# Designing a minibinder for a Cupin 2 barrel protein

The target is a bacterial Cupin 2 conserved barrel domain-containing protein.

Target sequence: MNVYQDIPAALADELIQTLAGAGGVRIERIVSRGHSSPPGFWYEQAEHEWVLLLKGEACLRFERGDRMLLLIEGDHVTIPAGERHRVEWTRNDGTDTIWLAVFYAQATADK

Starting binder sequence: GKKKLLHEIEVDLKAKSISEEDVEEVLKKLPKEDAEKARKIFEIALNTAKKYKSNRLYTVEVQISGGKILRLENRVDKEKNKLYIEAYIVDQ

A model of the two together, with the target as the first chain:
Amino acid sequence: MNVYQDIPAALADELIQTLAGAGGVRIERIVSRGHSSPPGFWYEQAEHEWVLLLKGEACLRFERGDRMLLLIEGDHVTIPAGERHRVEWTRNDGTDTIWLAVFYAQATADK
Amino acid sequence: GKKKLLHEIEVDLKAKSISEEDVEEVLKKLPKEDAEKARKIFEIALNTAKKYKSNRLYTVEVQISGGKILRLENRVDKEKNKLYIEAYIVDQ
Repeated sequence: MNVYQDIPAALADELIQTLAGAGGVRIERIVSRGHSSPPGFWYEQAEHEWVLLLKGEACLRFERGDRMLLLIEGDHVTIPAGERHRVEWTRNDGTDTIWLAVFYAQATADK
Repeated sequence: GKKKLLHEIEVDLKAKSISEEDVEEVLKKLPKEDAEKARKIFEIALNTAKKYKSNRLYTVEVQISGGKILRLENRVDKEKNKLYIEAYIVDQ
């Protein structure tokens, strides 16, 4: 699959597709088109998440410190396991925002 | 990471704006390739300030060249009813 292709013309919700996964690693393509997290919603995940913005523009919000992080094309960030975050906004002008997300577990020795 | 203050900007609460001169003071301290990102986070910071009342603290960040972060923090002077945006360079 080409991550820039096969995106529907109508996109009511974010499109989330698993691209690969094995051994505690999951790789997803996420397509947003002006979508953002619902009011009051926070992700809090057991996995670490590394995310790369392949196209578009987004703002993440982290609950700790009330921090907002602008991501543009080519930016990447690691969100540690347990770090509460939400998508504050994605570019809302008809442009797709395409994320590549890699979720991976903490090493068991760290527990 | 250590943060270094680049510039402090008073927000014009009546006009809900910051001066282009203040923006330029920050931009001239950055690589030219980071100018577009810097302008974007000033817009985000202003929109956030409009959304929340002047006594709310927040941080807006963007990754810039050289493995650094441009960080905008608001600072509220409750006694004078003034809002500032402080621009920092932060090492990752």

Every structure and every effect on binding described here comes from computation, with nothing measured by experiment.

## 1. T48A/T59I

What does T48A/T59I do in the binder's second helix and second strand? It gives a predicted gain and becomes the best design so far. T48 rests against target M68, which the smaller alanine only grazes. I59 keeps threonine's backbone hydrogen bonds to target D66 and M68 and still lies against target R67. Isoleucine may suit the strand and arginine's hydrocarbon stem, but neither substitution can be credited alone.

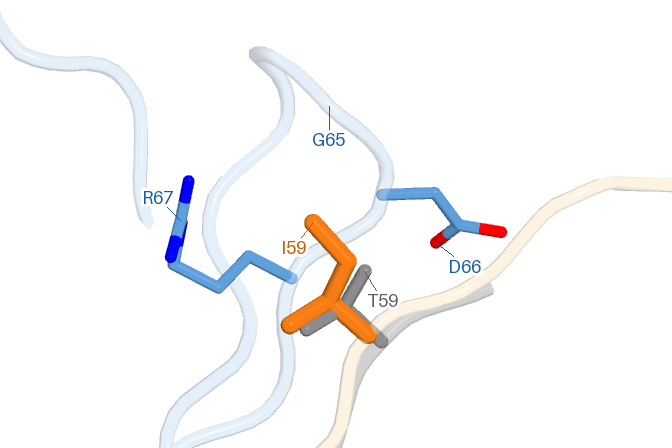
T59I near target G65, D66 and R67, with the old side chain gray, the new one orange and target residues blue. In every panel, a dashed line is a polar contact in that particular model; only those that persist from model to model count as bonds in the text.

## 2. I41Y/Y52K

How does I41Y/Y52K fare in the second helix and a nearby loop? The predicted loss is large, and the pair is dropped. Beforehand, binder I41 touches target L70 and binder Y52 hydrogen-bonds to target R61. The variant cannot be placed reliably on the target, so crowding by tyrosine or repulsion between lysine and R61 remains conjecture.

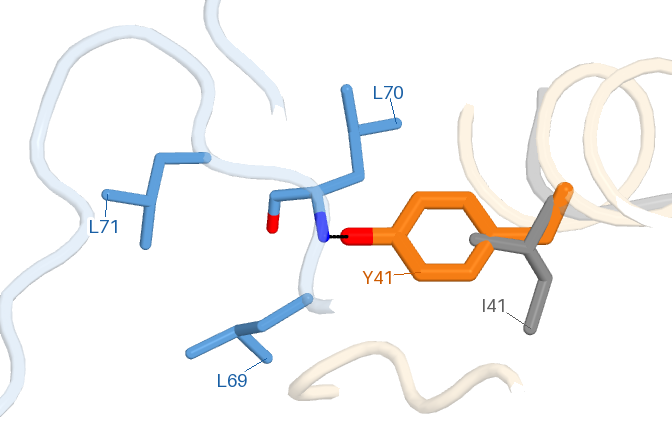
I41Y beside target L69, L70 and L71.

## 3. V62A

What happens when V62A shrinks a side chain on the second strand? It is predicted to boost binding and is carried forward. Valine sits against target L70, whereas alanine only brushes target L69 and L70. A smaller side chain may let the binder's strand settle more comfortably alongside the target's.

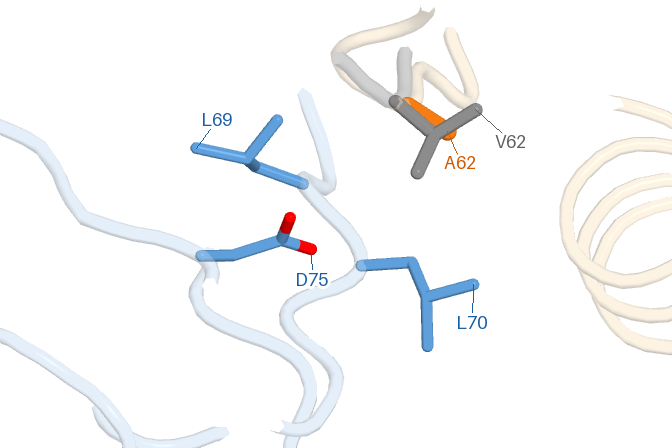
V62A with target L69, L70 and D75.

## 4. E61V/A62V

What if E61V/A62V places two valines on that strand? Binding is predicted to diminish sharply, so neither stays. Binder V61 keeps the backbone hydrogen bonds to target M68 and L70 and touches target R67 and L69, but loses glutamate's salt bridge to R67. Binder V62 again leans on L70. Losing the charge pair and undoing the previous gain probably both contribute.

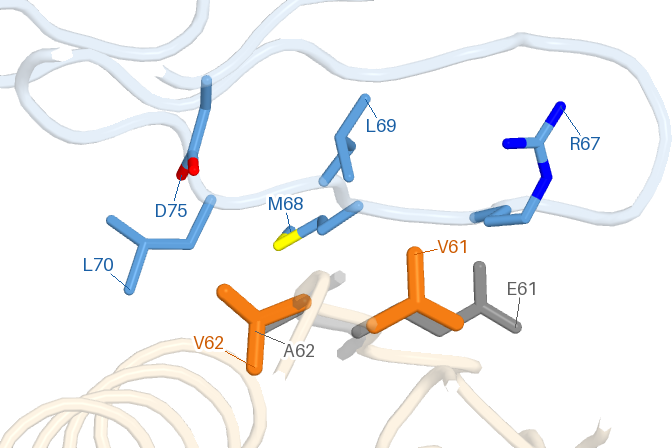
E61V/A62V opposite target R67, M68, L69, L70 and D75.

## 5. K40H

How does the second helix respond to K40H? The result is a large predicted loss, and lysine stays. Binder K40 lies against target E57, L70 and I72 and forms a salt bridge with E57. Histidine still touches L70 but offers E57 just a hydrogen bond. Being shorter and mostly uncharged, it likely lacks the reach and charge that suit this site.

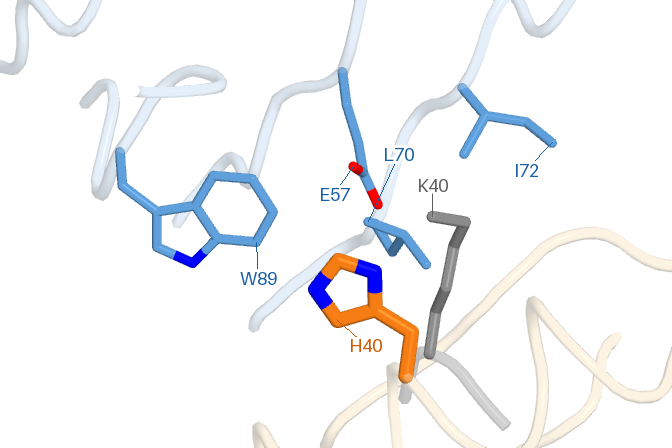
K40H among target E57, L70, I72 and W89.

## 6. K37I

What does K37I do one helical turn earlier? It is predicted to diminish binding greatly and is set aside. Both side chains contact target I72, but only lysine forms a salt bridge with target D75. This suggests that nonpolar contact alone cannot replace the charge pair.

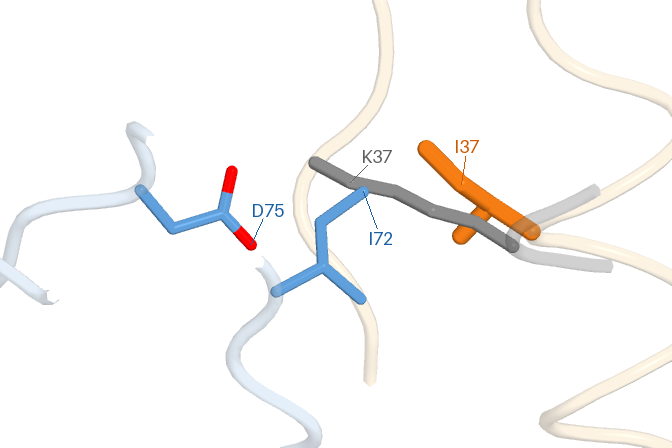
K37I next to target I72 and D75.

## 7. L57K/E61S

Where does L57K/E61S, on the second strand, take the design? It brings a steep predicted loss and is discarded. In the best design so far, L57 skims target D66, while E61 makes a salt bridge to target R67 and backbone bonds to target M68 and L70. No dependable bound arrangement emerges for the variant. Serine's lack of charge may matter, but so may the added lysine.

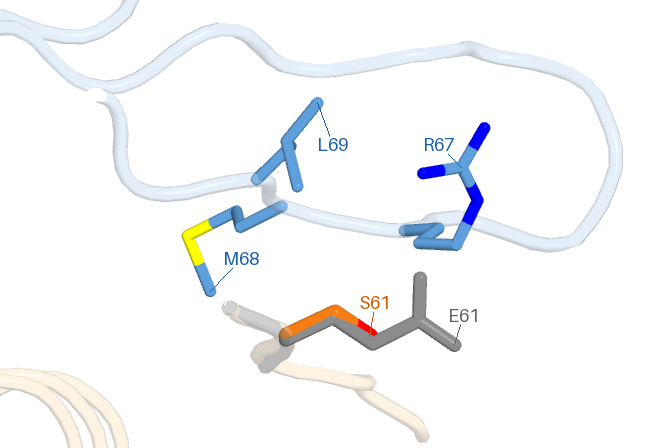
E61S with target R67, M68 and L69.

## 8. E36Y/R56N

What comes of E36Y/R56N, which spans the second helix and second strand? The pair is predicted to boost binding and joins the best design so far. Binder E36 has no lasting target contact, whereas tyrosine hydrogen-bonds to target E57 and rests against both E57 and I72. Binder N56 trades arginine's salt bridge to target D66 for a hydrogen bond and removes a positive charge near target R61.

Other binder residues adjust. K37 reaches target L70, K40 shifts its packing from target E57 to W89, and Y52 adds a hydrogen bond to target D66. The new tyrosine contacts plausibly help, though this variant does not separate the two substitutions.

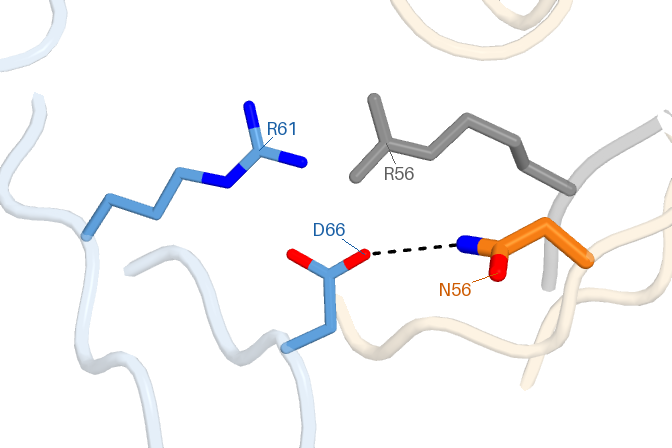
R56N near target R61 and D66.

## 9. Y52Q

What is the effect of Y52Q in the binder's loop? Predicted binding is about the same, and tyrosine is retained. Its hydrogen bonds to target R61 and D66 give way to glancing contacts, and binder N56 also loses its bond to D66. These bonds seem to add little, perhaps because water can satisfy the same groups.

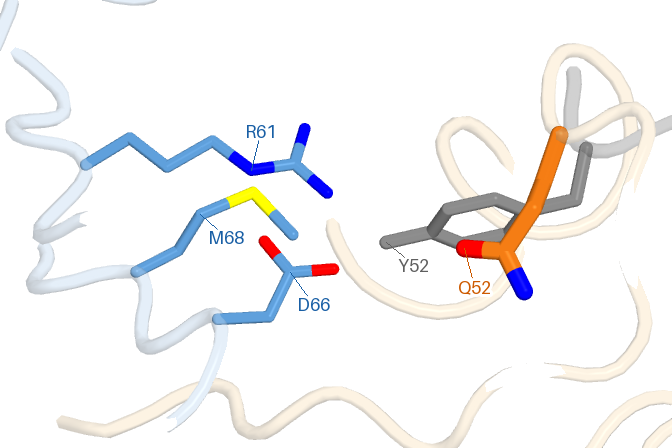
Y52Q beside target R61, D66 and M68.

## 10. L27I/Q63A

How does L27I/Q63A, in the first helix and second strand, compare? It shows a predicted loss and is not kept. Binder position 27 has no persistent target contact with either residue. Alanine at 63 gives up glutamine's hydrogen bond to the backbone of target H76, a plausible cause that is not isolated here. Binder I44 gains contact with target C59, but binder K40 leaves target W89, and binder Y52 and N56 lose their bonds to target D66.

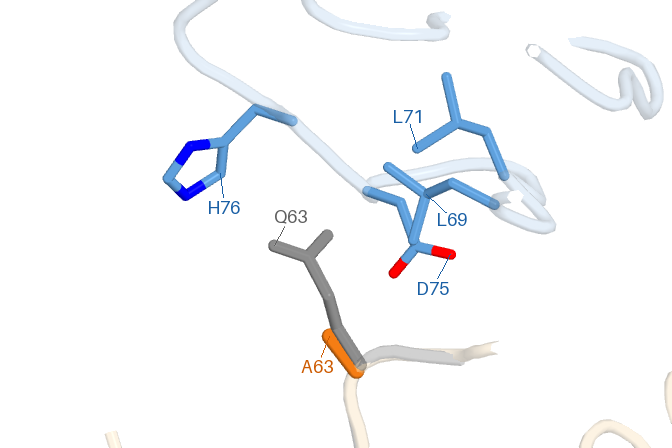
Q63A with target L69, L71, D75 and H76.

## 11. V60E

What follows when V60E adds a charge to the second strand? A large predicted loss leaves valine in place. Both side chains lie against target M68, so the contacts alone do not explain it. A likely cost is stripping water from a carboxylate to hold it against nonpolar methionine.

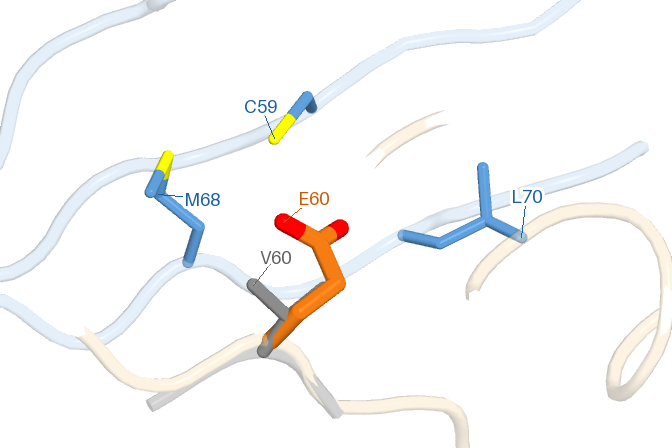
V60E facing target C59, M68 and L70.

## 12. E61A

What does E61A do at the next position? It is predicted to diminish binding, so glutamate remains. The backbone bonds to target M68 and L70 survive, but the salt bridge and packing with target R67 disappear. Binder Y52 and N56 also release target D66, while binder I44 picks up M68. Glutamate's side chain appears to add something that backbone pairing cannot supply.

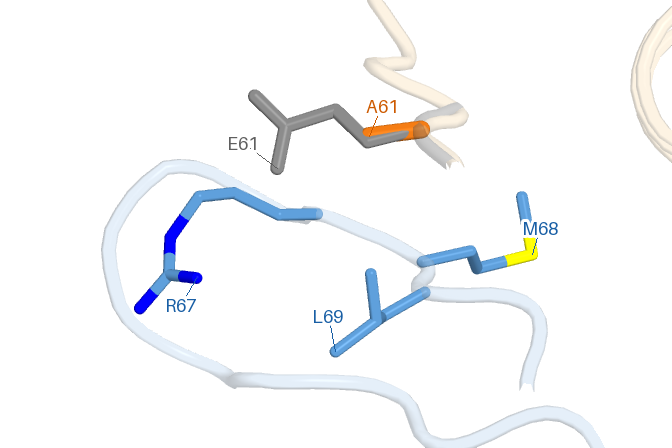
E61A opposite target R67, M68 and L69.

## 13. Y52I/I59M

How do the loop and second strand take Y52I/I59M? Predicted binding holds roughly level, and the pair is not adopted. Binder I52 loses tyrosine's hydrogen bonds to target R61 and D66. Binder M59 preserves the backbone bonds to target D66 and M68 and touches target G65 as well as R67. Position 59 may be tolerant because those bonds need no particular side chain.

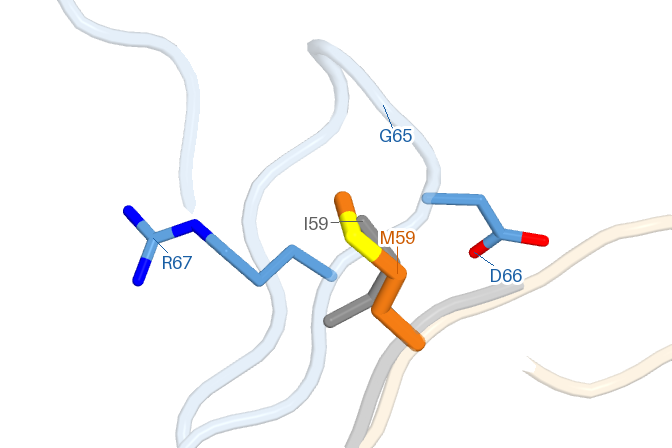
I59M alongside target G65, D66 and R67.

## 14. Y52N/N56Y

What if Y52N/N56Y swaps residues between the loop and the strand? There is essentially no predicted change, and the best design so far stands. Binder N52 no longer engages target R61 or D66, and binder Y56 only grazes D66 where asparagine made a hydrogen bond. Again, this polar patch appears to contribute little.

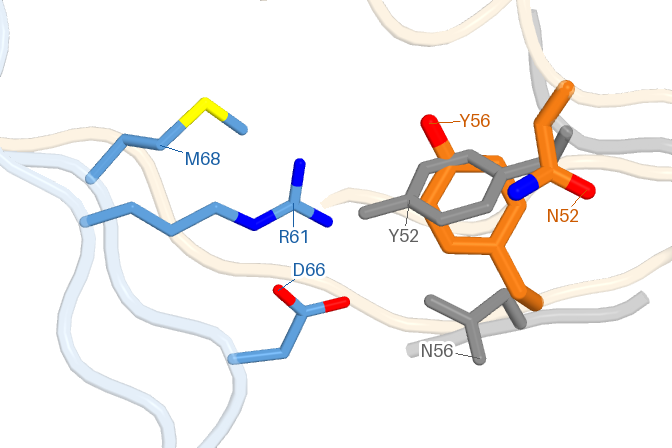
Y52N/N56Y near target R61, D66 and M68.

## 15. I41S

What does I41S do in the second helix? It leaves predicted binding about where it was, and isoleucine stays. Serine gives up most of isoleucine's contact with target L70. That contact may be dispensable because several other binder side chains surround the same leucine.

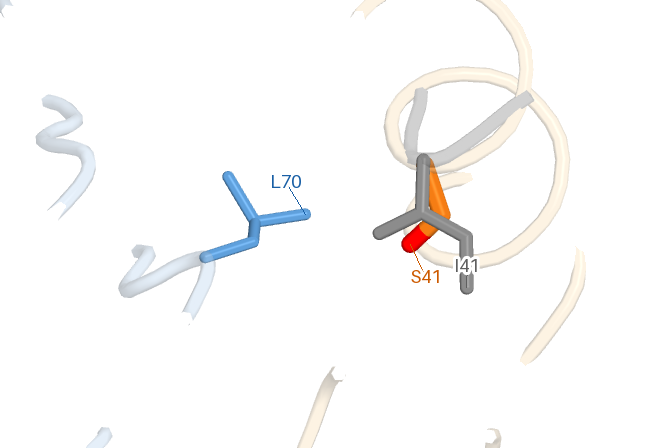
I41S beside target L70.

## 16. N56R/N74L

How does N56R/N74L fare on the second and third strands? The prediction is roughly neutral, and neither is carried forward. Binder R56 replaces the hydrogen bond to target D66 with a salt bridge but sits near positive target R61, so the effects may cancel. Binder position 74 makes no sustained target contact either way. This hints that E36Y matters more than R56N in their shared predicted gain.

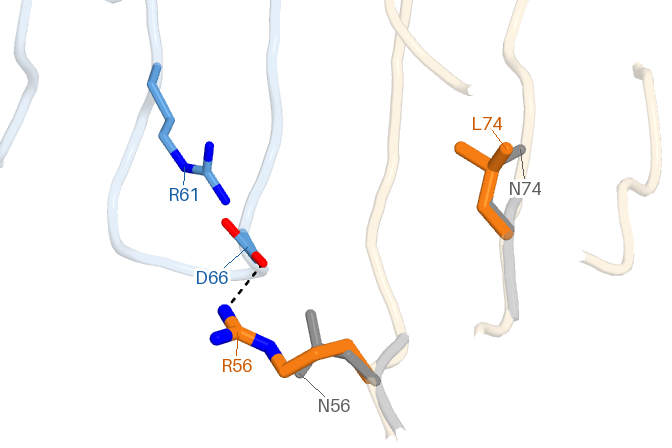
N56R/N74L with target R61 and D66.

## 17. Y36F/A62L

What results from Y36F/A62L in the second helix and second strand? Binding is predicted to diminish substantially, and both are rejected. Binder F36 lacks tyrosine's hydroxyl and loses its hold on target E57 and I72. Binder L62 touches target L70, as alanine does, while binder K37 loses L70 and binder K40 loses target W89. The missing hydrogen bond, crowding by leucine, or both could be responsible.

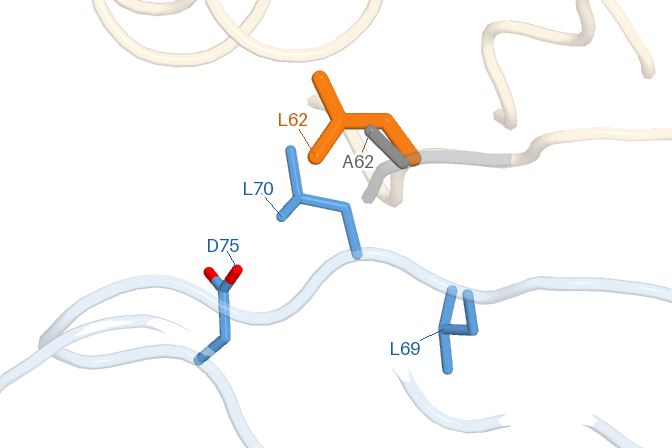
A62L near target L69, L70 and D75.

## What this target wants from a binder

The best design overall carries E36Y/T48A/R56N/T59I/V62A. It has a confidently modelled interface and a large predicted gain over the start.

Final binder sequence: GKKKLLHEIEVDLKAKSISEEDVEEVLKKLPKEDAYKARKIFEIALNAAKKYKSNNLYIVEAQISGGKILRLENRVDKEKNKLYIEAYIVDQ

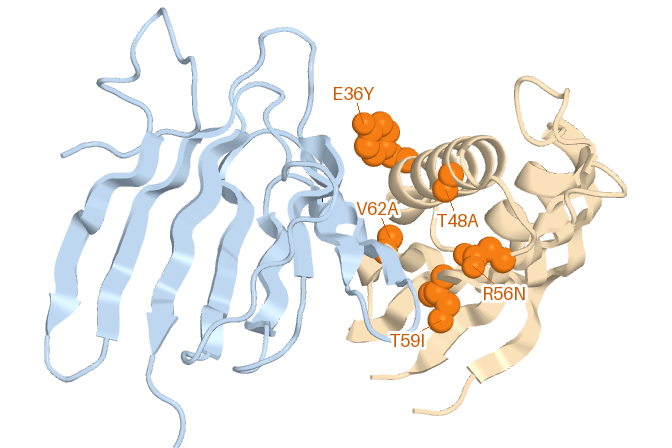
The whole final complex, with the target pale blue, the binder pale orange and side chains that differ from the start as orange spheres.

The predictions favor a binder strand that pairs, through the backbone at positions 59 and 61, with target D66, M68 and L70. Along it, they favor nonpolar valine at 60 against target M68, glutamate at 61 for target R67, and small alanine at 62 beside target L70. Glutamine at 63 probably helps by reaching the backbone of target H76.

On the binder's helix, they favor lysines at 37 and 40 for target D75 and E57. Tyrosine at 36 also appears useful against target E57 and I72, although that evidence comes from paired substitutions. Binder I44 contacts target L70 and W89 but is never varied, while binder positions 41, 52, 56 and 59 accept some alternatives.

The predictions argue against removing the binder's charges at 37, 40 or 61, putting an acid at 60, enlarging 62, or combining tyrosine at 41 with lysine at 52.